Side-chain substitutions in a minibinder against a Shedu protein

Target, a Shedu anti-phage system SduA domain-containing protein from Pseudomonas aeruginosa: NAFSLPSPARKTDSTKFDLVLKVWGMSFGQHRPFVRLMSPHLAAIFSEVPIGKYRADLVLQYHQSDKRVVLVELEPHGKQIFTKKNRLRHQVTHALQQVEDWIQEIHRGVPNIPCWLQGSYTAEGMIVIGRSKDLTEEQRETLALKNAKSSIKILTYDDLLERLSRLIKTLDKE

Starting minibinder, 66 residues: MTLEEFISDPSISYVIARPGKTDGEILDRAFELLEVEGAPAVFILFPVKDKDGNDEVVVLQLRVRR

Co-folded model of the target and the binder:
């Protein structure tokens, strides 16, 4: 079991996860473009998207006017968002800078950006990191304030799953 | 593919998002499968009904990037 380890510790800062959303039903052998059915505002989810010299983990593309996109950086679920002194950890501030760099590359119109992403007038960011159970109430309040003031949101994996669960329940009610 | 057909494949690591389980419980199990049991990918399965009342499943896949 896990208490005897010939390999590195189970939770490492370098571990990343991809998200894939598929709808399976009575139609075998094909997944549906579930994204468009779940929300009239969310059009597509792309992974490993080139942005100039960078590569975003995910890009969420929305139907709404102003060509809204959300650029996503995925960080390990075991990584802490805050220090014991309730300051953002360096890994989080680094991820914030990385997303800011992506937004700036899009605004500058650099080469090596997919055509559907070029000319985006509204680029927002999302950092997915850690778990809600590891946050104190004070830290949750601090995070909510930071998110309210920023175009780059910091979410836990629990927050992300909650958003997806709400979308899935909307489909179930039809 | 039905939920039963999906879960009958012994090579698939999955977590069923049943009513009554919190998102936290679902994620705890999913990350346990990935990290402790070493699964290369985990499927989170949400049982739903379509418009006609037929059983469907929405699949969210988590995998370790290579």
């Amino acid at each position: 079991n896990a208490f005897s380890l010939p390999s590195p510790a189970r939770k490492t800062d370098s571990t990343k996860f991809d998200l894939v959303l598929k709808v399976w039903g009575m139609s075998f052998g094909q997944h549906r473009p579930f994204v468009r059915l779940m929300s009239p505002h969310l059009a597509a989810i792309f992974s490993e998207v080139p942005i100039g010299k960078y590569r975003a983990d995910l890009v969420l593309q929305y139907h709404q006017s102003d060509k809204r996109v959300v650029l996503v950086e995925l960080e390990p679920h075991g990584k802490q968002i805050f220090t014991k002194k309730n300051r953002l950890r360096h890994q989080v501030t680094h991820a914030l800078q990385q997303v800011e760099d992506w937004i700036q590359e899009i605004h500058r119109g650099v080469p090596n950006i997919p055509c559907w992403l070029q000319g985006s007038y509204t680029a927002e960011g999302m950092i997915v990191i850690g778990r809600s159970k590891d946050l104190t109430e004070e830290q949750r309040e601090t995070l909510a304030l930071k998110n309210a003031k920023s175009s780059i949101k910091i979410l836990t994996y629990d927050d992300l799953l909650e958003r997806l669960s709400r979308l899935i329940k909307t489909l179930d009610k039809e | 593919m039905t939920l039963e057909e999906f879960i009958s494949d012994p090579s698939i690591s999955y977590v069923i998002a049943r009513p009554g389980k919190t998102d936290g419980e679902i994620l705890d199990r999913a990350f346990e499968l990935l990290e402790v049991e070493g699964a290369p990918a985990v499927f989170i399965l949400f049982p739903v009904k379509d418009k006609d009342g037929n059983d469907e499943v929405v699949v969210l896949q988590l995998r370790v990037r290579r």

In the starting model, binder strand 3 and the following loop paired, backbone to backbone, with target residues Lys16 to Trp24. Binder helix 2 lay across target Phe17, His77, Arg131, Tyr157 and Leu161, while strand 2 reached target Ile168 and Asp172. All structures and outcomes here were computed, and none was confirmed by experiment. Each mutant was built on the best binder so far, called the parent, and compared with it.

The first mutant combined V36Y, F46S, K49E and L60M. Binder Phe46 had rested on target Leu161 and Ile168, Leu60 on target Leu19, Leu21 and Leu164, and the Lys49 backbone had hydrogen-bonded to target Asp172. Introducing these substitutions sharply lowered the predicted affinity. No reliable complex emerged, but serine may have removed hydrophobic packing, and glutamate may have been repelled by target Asp172.

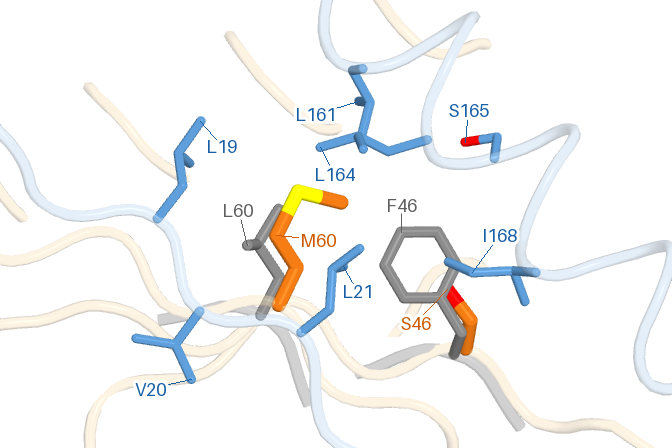
Binder L60M and F46S near target Leu19, Leu21, Leu161 and Ile168, with old side chains gray, new ones orange and target residues blue. Here and below, any dashes link polar atoms that lie close in one sampled model; only those that persist from model to model count as bonds in the text.

Next came E5F, L60H, Q61K and R65M. Binder Leu60 had sat among target leucines, Gln61 had paired with target Val20, and Arg65 had formed salt bridges with target Asp18, Glu48 and Asp57. Modelled binding was greatly diminished, and the binder could not be placed with confidence. Polar histidine probably suited the leucines poorly, and neutral methionine cannot form salt bridges.

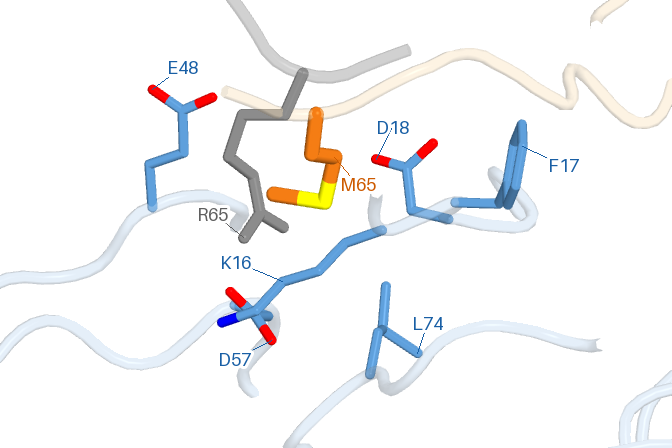
Binder R65M near target Asp18, Glu48 and Asp57.

E35Y, F46I, V59Y and V64I replaced residues that had touched target His77, Leu161 and Ile168, Trp24, and Phe17, respectively. This mutant was predicted to bind less tightly than the parent. The binder shifted, and although Tyr35 reached target Phe17 and Ile64 added target Thr15, the hydrogen bond to target His77 disappeared. Ile46 also lost target Leu161, and Tyr59 moved from target Trp24 onto Lys22. The losses may have outweighed the gains.

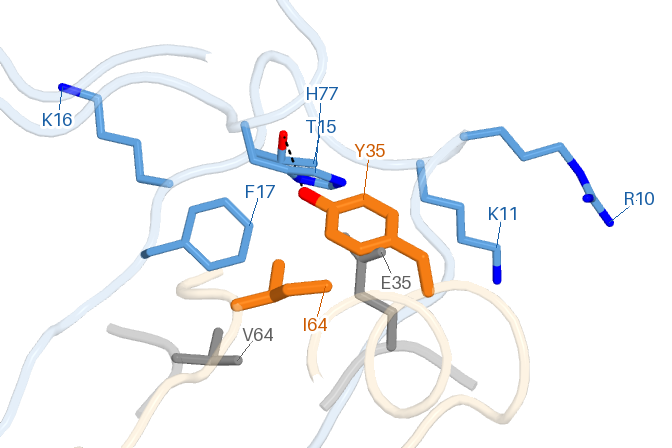
Binder E35Y and V64I near target Thr15, Phe17 and His77.

Another mutant carried F31L, K51I, L62Y and R65L. Binder Phe31 had nestled among target Phe17, His77, Arg131 and Tyr157, and Arg65 had faced the target's acidic cluster. The set was expected to weaken binding. Tyr62 gained packing against target Phe17 and Leu19, but Leu31 fell short of target Tyr157, and Leu65 kept its backbone pairing without the salt bridges. Losing the ring and the charge plausibly contributed.

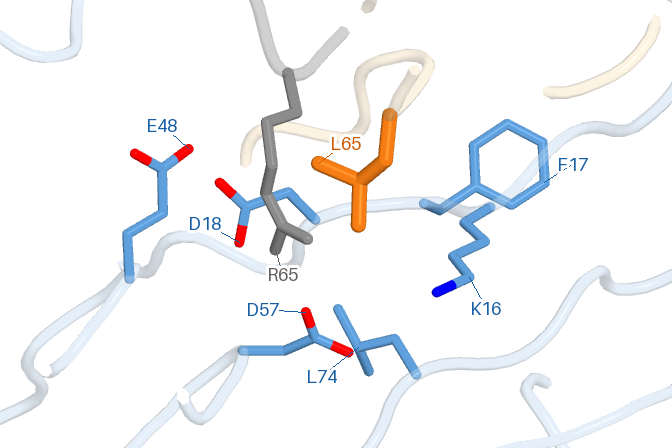
Binder R65L near target Lys16, Phe17, Asp18 and Leu74.

V48L, V58A, L62F and V64I were then tried together. Binder Val48 had touched target Asp172, Val58 target Phe34 and Ile168, and Val64 target Phe17, while Leu62 had only grazed the target. Introducing them raised the predicted affinity, and this mutant became the parent. In a shifted pose, Leu48 added target Ile168, Ala58 retained it, Phe62 met target Phe17, Leu19 and Tyr157, and Ile64 added target Ser14. Binder Lys49 gained a backbone hydrogen bond with target Lys173. Fuller packing probably helped, though no substitution could be credited alone.

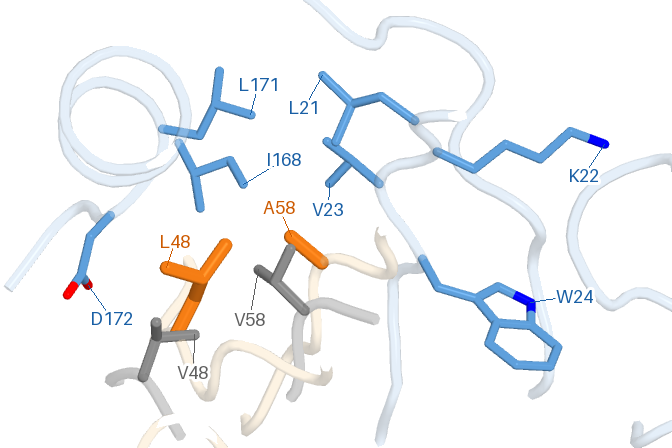
Binder V58A and V48L near target Val23, Ile168 and Asp172.

The new parent received F6V, L27E, R65Y and R66L. Binder Leu27 had lain against target Arg131, Tyr157, Asp158 and Leu161, and Arg65 against the acidic cluster, whereas Phe6 and Arg66 made little or no contact. Computed binding was severely diminished, with no dependable pose. Plausible causes were a carboxylate placed beside target Asp158 and the removal of the Arg65 charge.

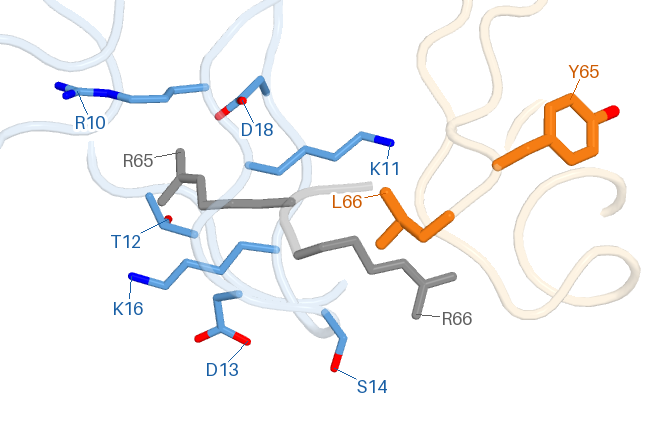
Binder R65Y and R66L, overlaid on the parent's pose, near target Asp13, Lys16 and Asp18.

D55N, Q61M, I64V and R65E followed. Binder Gln61 and Arg65 had paired with the backbone of target Val20 and Lys16, and Ile64 had touched target Ser14 and Phe17. The mutant was predicted to bind far less tightly. It adopted a different pose without those pairings, with Met61 on target Phe34 and Glu65 bridging to target Arg32. Charge reversal may have driven the binder's tail from the acidic cluster.

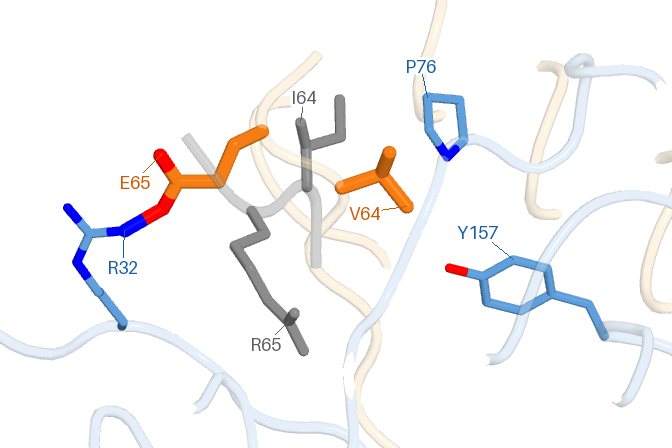
Binder R65E and I64V near target Arg32, Pro76 and Tyr157, with the parent overlaid on the new pose.

The next set was D28K, F46Y, R63A and R65E. Binder Asp28 had bridged to target Arg131 and Lys133, Phe46 had touched target Ser165 and Ile168, and both arginines had engaged target Asp18. These changes were expected to weaken binding greatly. Tyr46 preserved its packing, but Lys28 only brushed target Arg131, and Ala63 and Glu65 made no lasting contact. Mismatched charges at both patches were the likely reason.

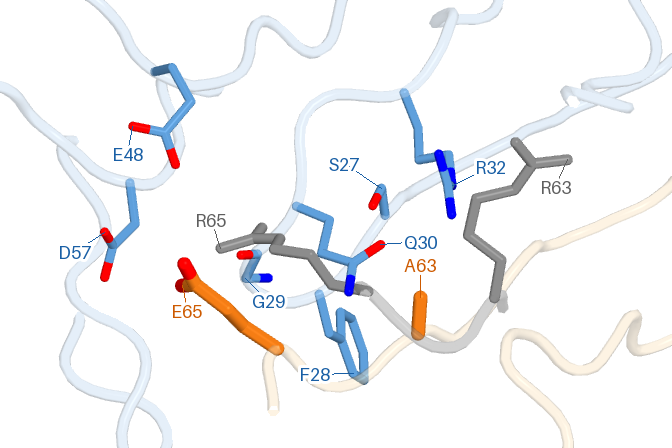
Binder R65E and R63A, shown with target Arg32, Glu48 and Asp57.

E4G, F31L, F46L and V57L were combined next. Binder Glu4 had made no regular contact, Phe31 had occupied the target's Phe17 and Tyr157 patch, Phe46 had covered target Ile168, and Val57 had paired with target Trp24. Introducing them lowered the predicted affinity steeply. Without a trustworthy pose the cause remained uncertain, though replacing both aromatic rings may have thinned the packing.

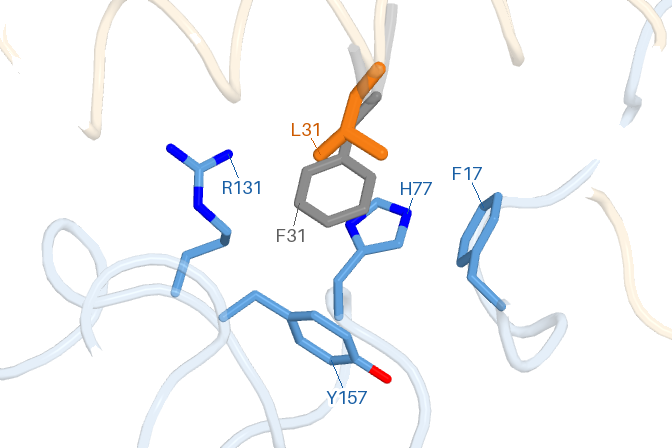
Binder F31L near target Phe17, His77, Arg131 and Tyr157.

I26T, L34Y, V59F and R63K altered residues that had leaned on target Leu161, Phe17, Trp24 and Asp18, respectively. Modelled binding was strongly diminished. As the binder shifted, Thr26, Tyr34 and Lys63 disengaged, and Phe59 kept its backbone pairing but exchanged target Trp24 for Lys22. Binder Phe31 also left target Phe17, suggesting that helix 2 was poorly seated.

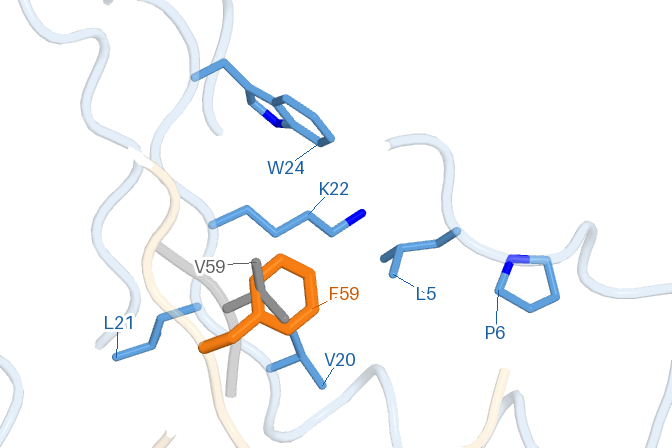
Binder V59F near target Val20, Lys22 and Trp24.

Then came D23G, D28E, I44S and I64V. Binder Asp23 and, faintly, Ile44 had touched target Leu161, Asp28 had bridged to target Arg131 and Lys133, and Ile64 had met target Phe17. This mutant was predicted to bind much less tightly, and its placement was unresolved. Contacts therefore offered no explanation, although glycine in a helix and serine at a hydrophobic strand position could have destabilized the binder.

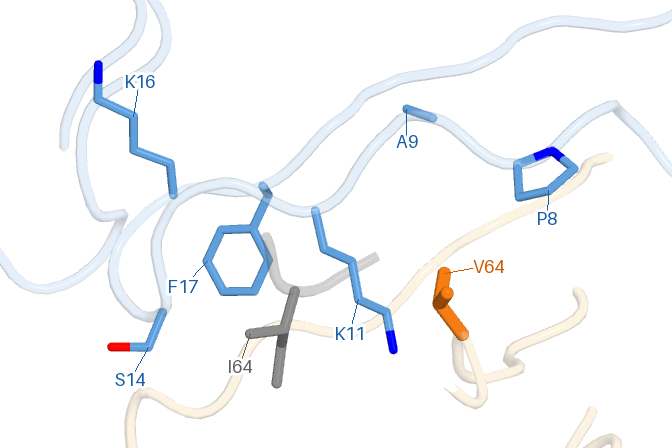
Binder I64V, overlaid on the parent's pose, near target Ser14 and Phe17.

F31Y, E35Q, E56S and R63K formed another mutant. Binder Phe31 had reached target Tyr157, Glu35 had skimmed target His77, Glu56 had touched target Gly25, and Arg63 had paired with target Asp18. The combination was expected to weaken binding greatly. The pose shifted, and both Tyr31 and Phe62 lost target Tyr157. Yet Gln35 rested on target His77, Ser56 hydrogen-bonded to the target Trp24 backbone, and Lys63 stayed paired, so the contacts did not fully explain so large a drop.

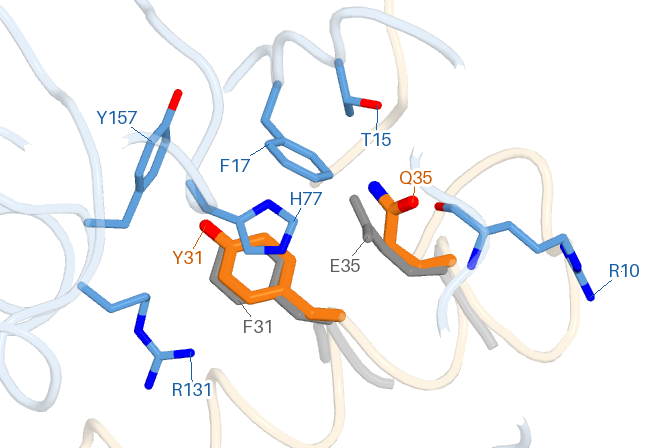
Binder F31Y and E35Q near target Phe17, His77 and Tyr157.

The parent next received L27D, E35N, K49R and Q61F. Binder Leu27 had lain beside target Asp158 and Leu161, Lys49 had held target Asp172 to Glu174, and Gln61 had paired with target Val20. Introducing the set drastically lowered the computed affinity and left no convincing complex. As with L27E, an acid in a partly hydrophobic site beside target Asp158 was a reasonable suspect.

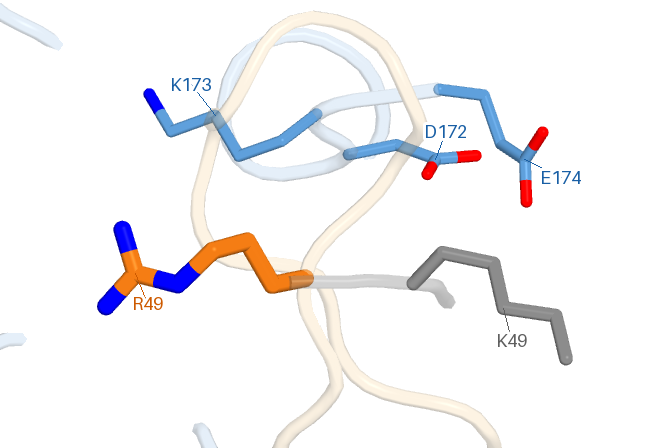
Binder K49R, overlaid on the parent's pose, near target Asp172, Lys173 and Glu174.

D50Y, D55L, V59N and R65K were examined together. Both binder aspartates had been peripheral, Val59 had rested on target Trp24, and Arg65 had spanned the acidic cluster. Predicted binding was heavily diminished. Leu55 gained backbone pairing with target Met26, but Asn59 and Val57 no longer packed against target Trp24. Lys65 bridged to target Glu48 and Asp57 but not Asp18, perhaps because lysine lacks arginine's broad charged group.

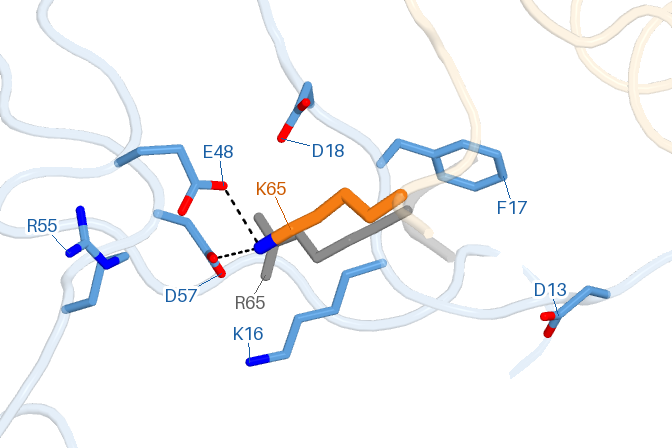
Binder R65K near target Asp18, Glu48 and Asp57.

Another mutant combined S11T, I12L, D23A and F62L. Binder Ser11 and Ile12 had made no consistent contact, Asp23 had touched target Leu161, and Phe62 had met target Phe17, Leu19 and Tyr157. It was predicted to bind more tightly and became the parent. Positions 11 and 12 stayed disengaged, while Leu62 kept target Phe17 and Leu19. Ala23 settled against target Asp158, Leu161 and Glu162, where removing a negative charge may have relieved repulsion, though this was not tested alone.

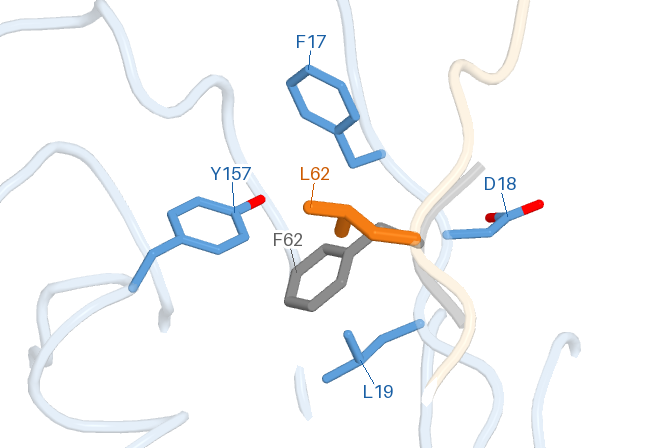
Binder F62L near target Phe17, Leu19 and Tyr157.

This parent received I26V, D55G, A58L and R63P. Binder Ile26 had touched target Leu161, Ala58 had touched target Ile168, and Arg63 had held target Asp18 through backbone and side chain. The substitutions were expected to weaken binding severely. Val26 kept its contact and Leu58 added target Leu21, but the pose shifted and Pro63 came away. Proline lacks a backbone amide hydrogen and probably interrupted the strand pairing.

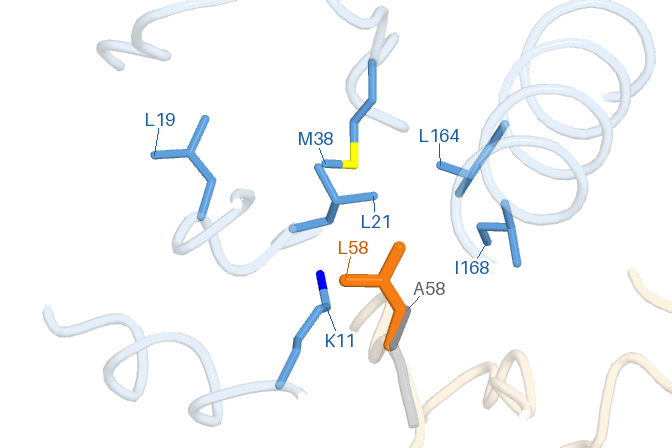
Binder A58L near target Leu21 and Ile168, with the parent overlaid on the new pose.

A23G, F31L, R65Y and R66E were also combined. Binder Ala23 had sat against target Asp158, Leu161 and Glu162, Phe31 in the aromatic patch, and Arg65 at the acidic cluster. Introducing them greatly lowered the predicted affinity. In the shifted pose, Gly23 and Tyr65 made only glancing contacts, Glu66 made no stable one, and Leu31 retained only target His77. Several anchors had apparently loosened at once.

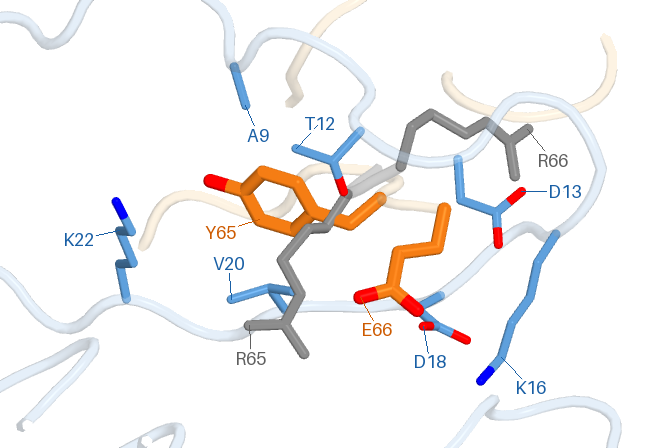
Binder R65Y and R66E near target Lys16 and Asp18, with the parent overlaid on the new pose.

The best design carried S11T, I12L, D23A, V48L, V58A and V64I, with position 62 restored to leucine. Its interface was confidently modelled, and its predicted binding was far better than that of the starting binder.

Final sequence: MTLEEFISDPTLSYVIARPGKTAGEILDRAFELLEVEGAPAVFILFPLKDKDGNDEVAVLQLRIRR

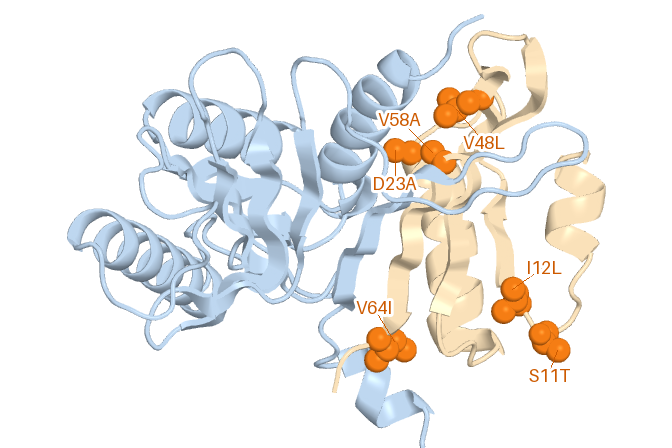
The final complex, with the target pale blue, the binder pale orange and side chains that differ from the start as orange spheres.

Because substitutions always came in groups, preferences at single positions remained inferences. The predictions favored a binder strand that paired with the target through positions 57, 59, 61, 63 and 65, with Val59 on target Trp24, Leu60 among the target leucines, and hydrophobic residues at 62 and 64 against target Phe17. They favored arginines at 63 and 65 for the acidic cluster, and Asp28 opposite target Arg131 and Lys133. On helix 2, small neutral Ala23, aliphatic Leu27 and aromatic Phe31 suited the surface, while binder Phe46, Leu48 and Ala58 gathered around target Ile168.

Every mutant that replaced binder Phe31, Phe46, Val59, Arg63 or Arg65 was predicted to bind worse, even when the replacement was chemically similar. The predictions also argued against acids at binder positions 27 and 65, a positive charge at 28, glycine at 23 and proline in the pairing strand.